# Changing a nanobody against an Azospirillum chemotaxis protein

Target, an Azospirillum chemotaxis protein: MAATASATRYVIFSVSGRTLALPADSVRRFLPLPQLDRPPAAPAVVAGLFRYQGRAVPVLRLDLLFGFDAATPELYAPLFLTDWDNRPLALLADRVFNILPIPDAERTAADPGLTFNGCAVATIPHGGPHDGGTATVIDPSRLLTEAEGRLLAAFQAMADERLARLGAPEPAGDPAGHPAEGAAEAAR

Starting nanobody, numbered sequentially: EVQLVESGGGLVQPGGSLRLSCAASGGTLSTSGAGWFRQAPGKEREFVAAIRYVLGTTAYADSVKGRFTISADNSKNTAYLQMNSLKPEDTAVYYCAKFRGIRWSDWGQGTLVTVSS

Backbone model:
């Protein structure tokens, strides 16, 4: 029964009361929101940056990117460390609900012409009551247009240069902490 | 909910220009993004242009790049589509939409653009 045996794992999460999902394999790490450095002239959609493995990693506010009602991020709100065009990028969400397999047959493909940059690729039947029982699947590689990615990369490069020149503050938290599990990649 | 009203359509000769306007009421246009779509008779609605306000960026369908320009005026709660070098294939009903969350929503009623000799 090949159609029912094929499944994809999704991270199911919320932003501003809406249920979204990411393919779990698109997330390299889950991190709690650290203390961020927000230099002058950062784009509004950038909550700040933190140092991770020698790089300044920008944190995108998905609420602002999608034009939802903005809210102050909660202490320790979840970050999804992912990539855009081979550059590290962290996505800030409100809450993670679950990580679970969804049969591919239950995935309804989206029309890419009806979403910005084709970033909403499907729906799956695991939304909360606020979303009519469906979650919208986001492809992190399509969150930004090419021009937007270049803008963010230029900001990141300037932030790395500023950090090198000024000895920028490291996140005080937990990059140095050993995870309880002892895994070298588990930062939280 | 946001209500969108398009205007500025009409009959124009090939090579001519038109400027479409999309006025918003009942909410702000500029908190996320705005876009233009078009639908020719017997065809599916297709993407034309978009502005994502939070990043100040624009996107265009390949068929209109270099000829059309999207812009917005926050003080008037209005988005614009400047259409230059119009071709008969640009003939369509043009719809404005607001980018709400991840999807285009809050569609206007449309304004007809006819490009013919």
């Amino acid at each position: 029964m090949a159609a029912t045996a094929s499944a994809t794992r999704y991270v199911i999460f919320s932003v501003s009361g809406r249920t979204l999902a990411l393919p779990a394999d698109s997330v390299r790490r889950f991190l709690p929101l650290p203390q961020l450095d927000r230099p002058p002239a950062a784009p509004a959609v950038v909550a700040g940056l933190f140092r991770y493995q020698g790089r300044a990693v920008p944190v995108l506010r998905l609420d602002l990117l999608f034009g939802f009602d903005a809210a102050t991020p909660e202490l320790y709100a979840p970050l999804f460390l992912t990539d855009w065009d081979n550059r590290p990028l962290a996505l800030l969400a409100d809450r993670v609900f679950n990580i679970l397999p969804i049969p591919d047959a239950e995935r309804t493909a989206a029309d890419p012409g009806l979403t910005f940059n084709g970033c909403a690729v499907a729906t799956i039947p695991h939304g909360g009551p606020h979303d009519g029982g469906t979650a919208t699947v986001i492809d992190p590689s399509r969150l930004l247009t090419e021009a937007e990615g270049r803008l963010l990369a230029a900001f990141q490069a300037m932030a790395d240069e500023r950090l090198a020149r000024l000895g920028a503050p490291e996140p005080a938290g937990d990059p140095a902490g050993h995870p309880a599990e002892g895994a070298a990649e588990a930062a939280r | 909910e946001v209500q969108l009203v398009e205007s500025g359509g009409g009959l124009v000769q090939p090579g001519g220009s038109l400027r479409l306007s999309c006025a918003a009421s009942g909410g702000t246009l500029s908190t996320s993004g705005a876009g233009w779509f078009r639908q020719a008779p017997g065809k599916e609605r297709e993407f034309v242009a978009a502005i994502r306000y939070v990043l100040g960026t624009t996107a265009y369908a390949d068929s209109v790049k270099g000829r059309f320009t999207i812009s917005a005026d926050n003080s008037k709660n209005t988005a614009y589509l400047q259409m230059n070098s119009l071709k008969p294939e640009d003939t369509a009903v043009y719809y404005c939409a607001k980018f709400r969350g991840i999807r285009w929503s809050d569609w206007g009623q449309g304004t007809l653009v006819t490009v013919s000799s």

Every structure and binding effect described here is predicted by computation, not measured.

## Trial 1: Leu52, Leu99 and Glu100

Q: What happens with leucine in place of both Arg52 and Phe99, and glutamate in place of Arg100? In CDR2, Arg52 forms a salt bridge with target Glu148, hydrogen-bonds to the Leu143 backbone and touches Leu65 and Phe116. In CDR3, Phe99 meets target Phe66 and Phe116, while Arg100 grazes Phe66.

A: The combination is predicted to be very damaging. No reliable binding arrangement emerges. Losing the salt bridge and aromatic packing could both matter.

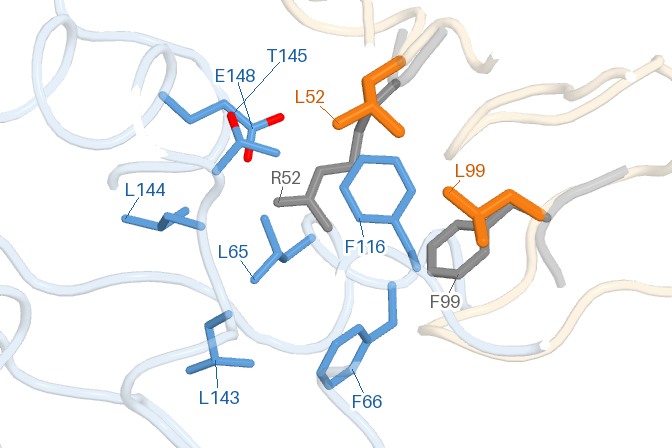
Leucines in place of Arg52 and Phe99, overlaid on the earlier pose near target Phe66, Phe116 and Glu148, with old side chains gray, new ones orange and target residues blue. The close-ups each come from a single predicted structure, whose polar contacts are dashed; only those that persist from model to model count as bonds in the text.

## Trial 2: Lys100

Q: How does lysine in place of Arg100, which only brushes target Phe66, fare alone?

A: It is predicted to be tolerated, with no real gain, so the starting design remains the parent sequence. Lysine makes no lasting target contact, suggesting a peripheral position.

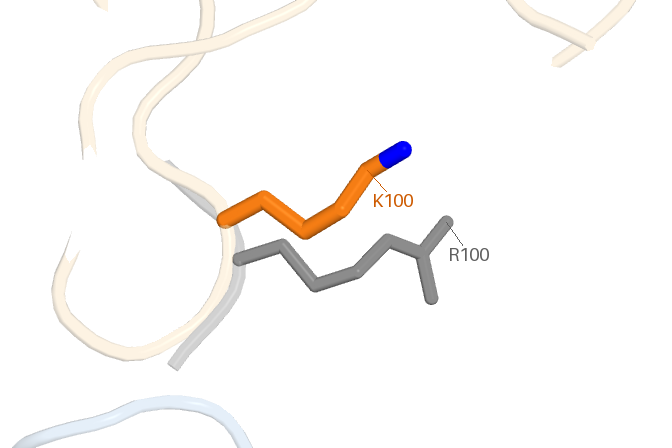
Lysine in place of Arg100, with no target residue close enough to draw.

## Trial 3: Leu99, Glu101 and Thr104

Q: What about leucine in place of Phe99, glutamate in place of Gly101 and threonine in place of Trp104? Besides Phe99's aromatic contacts, Gly101 and Trp104 make backbone hydrogen bonds with target Phe66 and Leu114, respectively, and Trp104 covers target Leu114, Thr115 and Phe116.

A: This is a poorer predicted binder. Its placement is uncertain. Removing both aromatic side chains may be costly, but the changes cannot be judged separately.

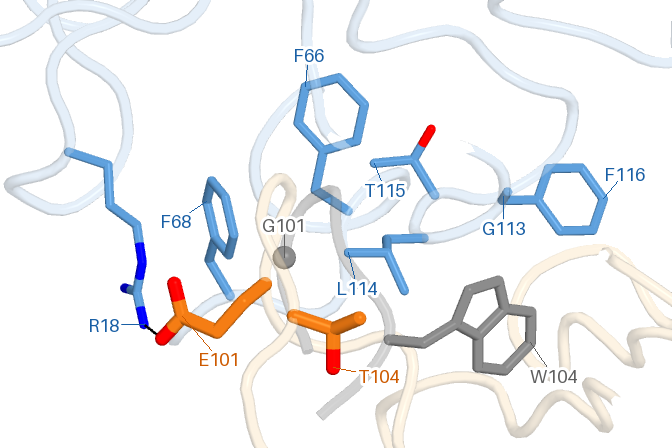
Glutamate in place of Gly101 and threonine in place of Trp104, near target Arg18, Phe66, Leu114 and Phe116.

## Trial 4: Leu102

Q: What does leucine in place of Ile102 do? This CDR3 residue nestles among target Leu20, Phe66, Ala120, Thr136 and Ile138.

A: The change is predicted to boost binding and enters the parent sequence. Leucine trades target Leu20 for Phe68 and adds a backbone hydrogen bond with Phe66, while binder Val54 gains contact with target Val45. Branching farther from the backbone may suit this largely hydrophobic pocket.

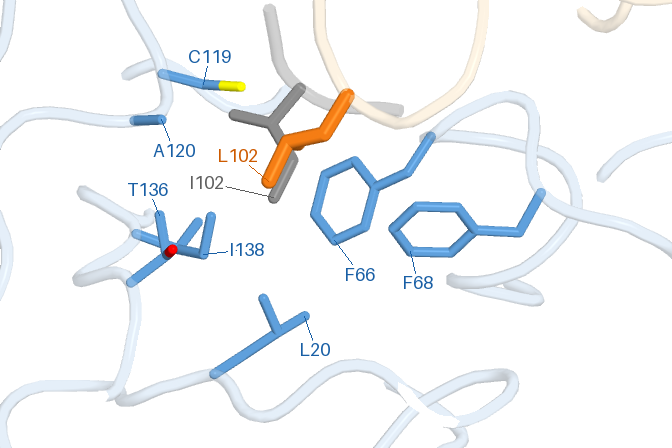
Leucine in place of Ile102, among target Leu20, Phe66, Phe68 and Ile138.

## Trial 5: Tyr102

Q: And tyrosine in place of Leu102, which lies against target Phe66, Phe68, Ala120, Thr136 and Ile138?

A: The variant is expected to be a weaker binder, so leucine stays. Tyrosine hydrogen-bonds to target Thr136 and the Phe116 backbone but loses Phe68 and the backbone bond to Phe66. Binder Val54 also leaves target Val45, suggesting that the larger ring shifts the fit.

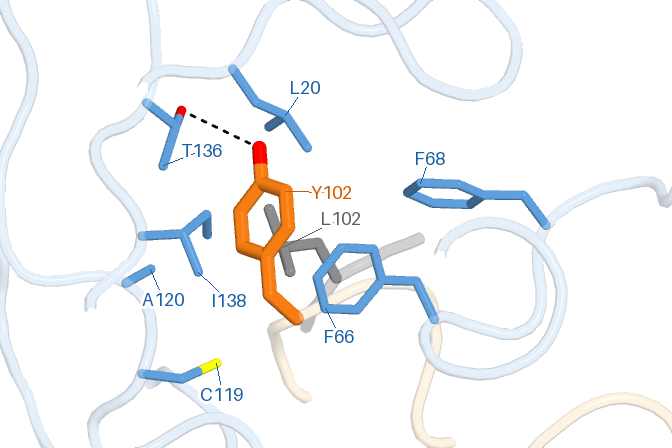
Tyrosine in place of Leu102, near target Phe66, Phe68, Thr136 and Ile138.

## Trial 6: Asp54

Q: What follows from aspartate in place of Val54? This CDR2 valine touches target Val45 and Leu64 and makes backbone hydrogen bonds with Ala44 and Val45.

A: Predicted binding diminishes, and valine is kept. Aspartate merely rests against target Ala44, without those bonds. A charge probably sits poorly on this nonpolar patch.

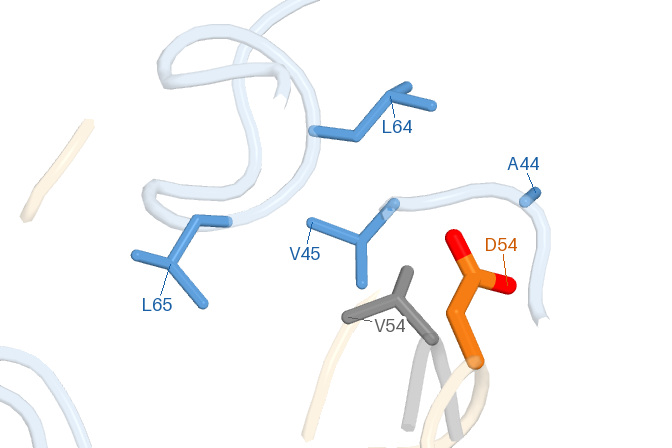
Aspartate in place of Val54, near target Ala44, Val45 and Leu64.

## Trial 7: Glu50

Q: How does glutamate in place of Ala50 compare? This CDR2 alanine scarcely reaches target Phe116.

A: It is predicted to be damaging and is dropped. Glutamate does lie against Phe116, but binder Leu102 loses target Ala120. Shielding a carboxylate from water beside an aromatic ring may cost more than the contact returns.

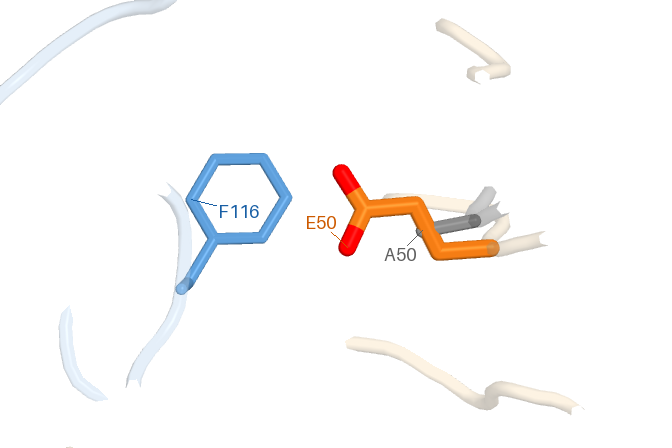
Glutamate in place of Ala50, beside target Phe116.

## Trial 8: His52, Tyr55 and Asp99

Q: What comes of histidine in place of Arg52, tyrosine in place of Leu55 and aspartate in place of Phe99? Arg52 pairs with target Glu148, Leu55 in CDR2 touches target Val45 and Glu148, and Phe99 meets target Phe66, Thr115 and Phe116.

A: A much weaker binder is expected, so the parent sequence stands. No dependable complex is modelled. Histidine is shorter than arginine and mostly uncharged, and aspartate brings charge to an aromatic surface; either could contribute.

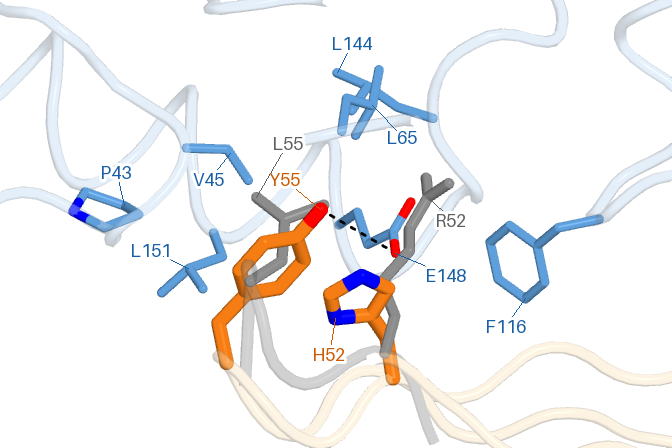
Tyrosine in place of Leu55 and histidine in place of Arg52, near target Val45, Phe116 and Glu148.

## Trial 9: Ile54

Q: What is the effect of isoleucine in place of Val54, the binder's contact with target Ala44, Val45 and Leu64?

A: Isoleucine is inferior by the score and is set aside. It touches target Ala44 and Val45 but loses Leu64 and the backbone bonds. Together with the aspartate result, this suggests that size matters here as well as hydrophobicity.

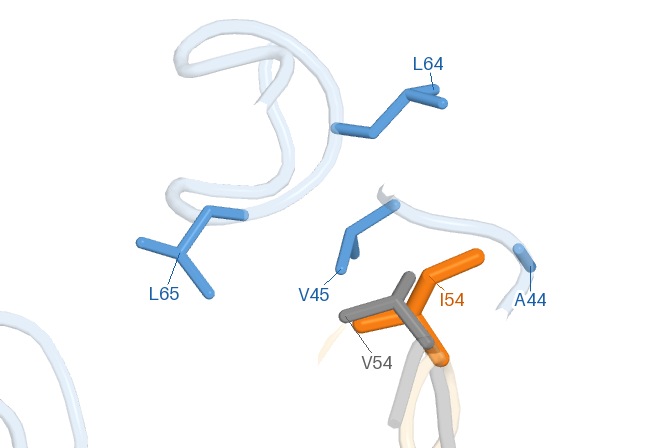
Isoleucine in place of Val54, near target Ala44, Val45 and Leu64.

## Trial 10: Val99

Q: What about valine in place of Phe99, whose ring meets target Phe66, Thr115 and Phe116?

A: The change is predicted to diminish binding, and phenylalanine remains. Valine holds no consistent contact, and binder Val54 and Gly101 lose backbone bonds to target Val45 and Gly67, respectively. Valine is probably too short to bridge the target's rings.

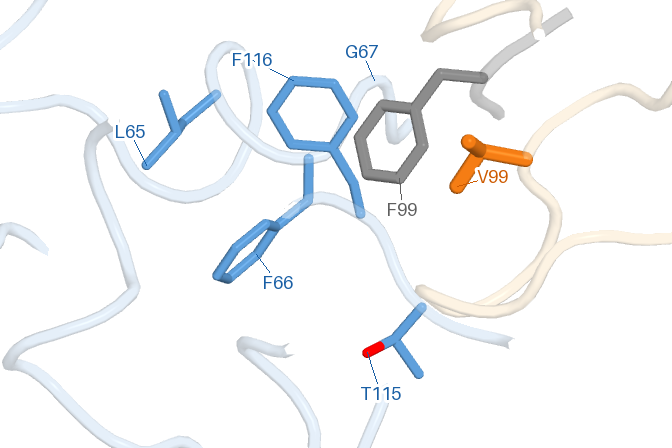
Valine in place of Phe99, near target Phe66, Thr115 and Phe116.

## Trial 11: Ser57

Q: How does serine in place of Thr57 fare? This CDR2 threonine touches and hydrogen-bonds to target Glu148.

A: Predicted binding is essentially unchanged, and the parent sequence keeps threonine. Serine preserves both interactions, so the hydroxyl apparently matters more than the methyl group.

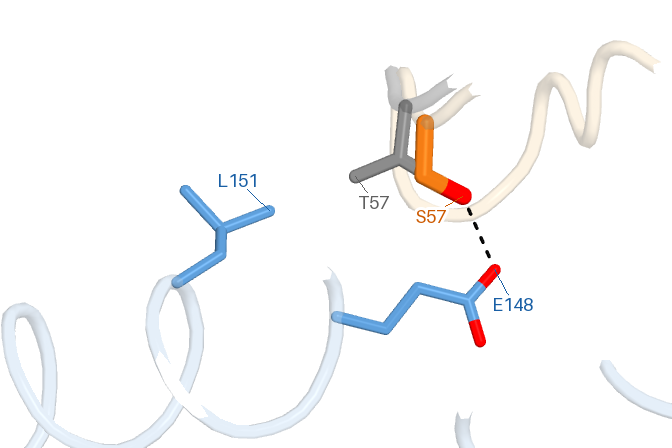
Serine in place of Thr57, near target Glu148 and Leu151.

## Trial 12: Asn101

Q: What happens with asparagine in place of Gly101, now bonded through its backbone to target Phe66 and Gly67?

A: This is predicted to be advantageous and is carried forward. Asparagine retains those bonds, hydrogen-bonds to target Arg18 and rests against Arg18 and Phe68. Its amide seems to reach a polar partner without disturbing the loop.

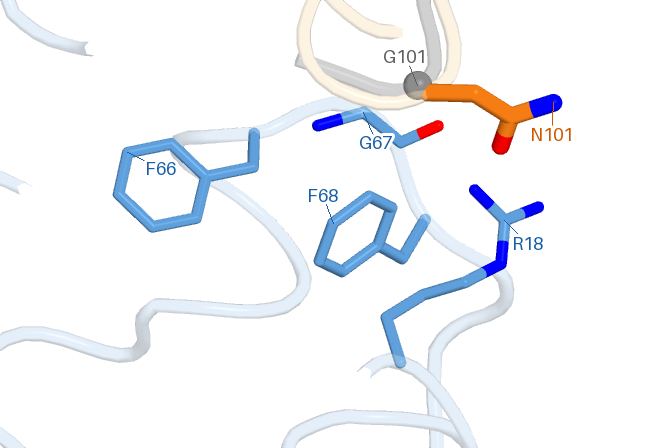
Asparagine in place of Gly101, near target Arg18, Phe66, Gly67 and Phe68.

## Trial 13: Val50, Leu54 and Ile104

Q: What of valine in place of Ala50, leucine in place of Val54 and isoleucine in place of Trp104? Ala50 now contacts target Phe116, Val54 holds target Ala44, Val45 and Leu64, and Trp104 engages target Leu114, Thr115 and Phe116.

A: The result is a far poorer predicted binder and is discarded. Its position on the target is unresolved. All the replacements are hydrophobic, so shape may be the difficulty, though no single cause is isolated.

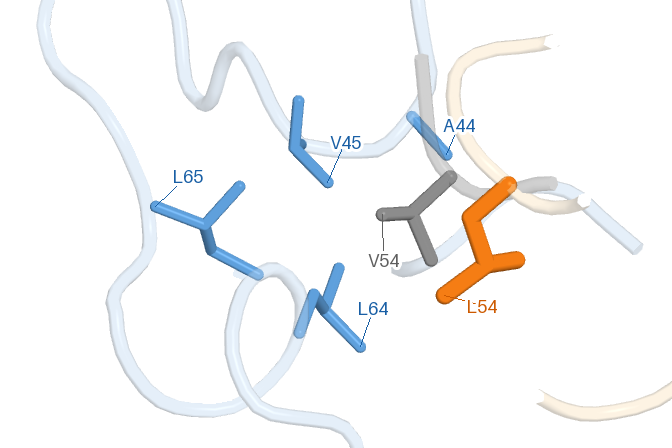
Leucine in place of Val54, near target Ala44, Val45 and Leu64.

## Trial 14: Arg32, Lys55 and Lys100

Q: What about arginine in place of Ser32, with lysine in place of both Leu55 and Arg100? Ser32 in CDR1 skims target Leu64 through Gly67, Leu55 touches target Val45 and Glu148, and Arg100 grazes target Phe66 and Gly67.

A: Together they are predicted to diminish binding sharply, and none is kept. Arg32 reaches target Gly67 and the Phe68 backbone, but Lys55 finds no stable partner and binder Val54 loses its backbone bonds. Lys100 was tolerated earlier, so the other changes are likelier causes.

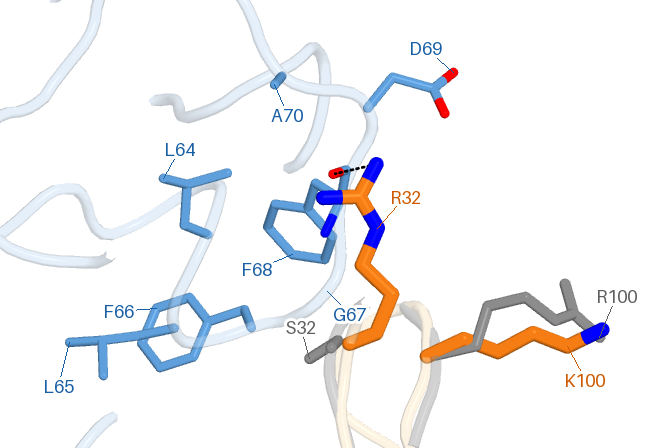
Arginine in place of Ser32 and lysine in place of Arg100, near target Phe66, Gly67 and Phe68.

## Trial 15: Pro28, Ala32 and Tyr99

Q: What follows from proline in place of Thr28, alanine in place of Ser32 and tyrosine in place of Phe99? Thr28 in CDR1 has no regular target contact, Ser32 has only glancing ones, and Phe99 meets target Phe66, Thr115 and Phe116.

A: A stronger binder is expected, and all three changes are adopted. Tyrosine keeps the ring's contacts and adds a hydrogen bond to the target Phe116 backbone, while Pro28 and Ala32 contribute little contact. That bond could explain the gain, but tyrosine is not tested alone.

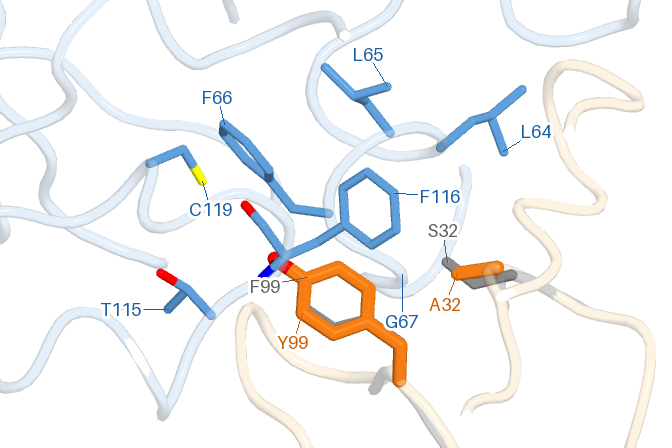
Tyrosine in place of Phe99 and alanine in place of Ser32, near target Phe66, Gly67 and Phe116.

## What this target wants from a binder

The best design carries Pro28, Ala32, Tyr99, Asn101 and Leu102. It is a far better predicted binder than the starting nanobody, with a confidently modelled interface.

Final sequence: EVQLVESGGGLVQPGGSLRLSCAASGGPLSTAGAGWFRQAPGKEREFVAAIRYVLGTTAYADSVKGRFTISADNSKNTAYLQMNSLKPEDTAVYYCAKYRNLRWSDWGQGTLVTVSS

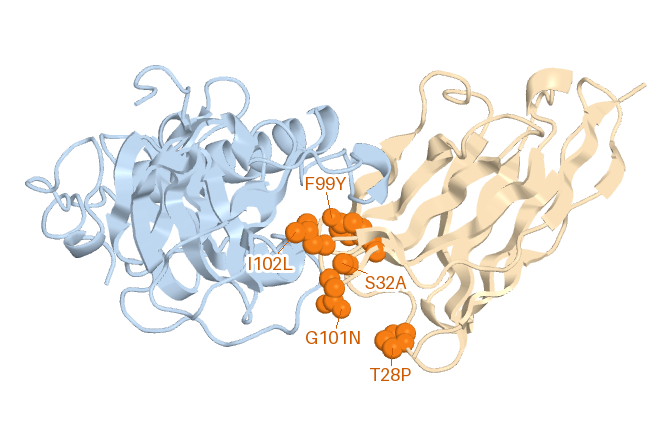
The final complex, with the target pale blue, the binder pale orange and side chains that differ from the start as orange spheres.

In CDR3, the predictions favor an aromatic ring at 99 against target Phe66 and Phe116, asparagine at 101 beside target Arg18, and leucine at 102 in the pocket by target Phe66, Phe68 and Ile138. In CDR2, they favor valine at 54 against target Val45, alanine over glutamate at 50, and a hydroxyl at 57 for target Glu148.

Binder Arg52, Leu55 and Trp104 also carry the interface and look worth keeping, although they are changed only in combinations. The predictions argue against acidic residues at 50 or 54, extra bulk at 54 or 102, and a short side chain at 99.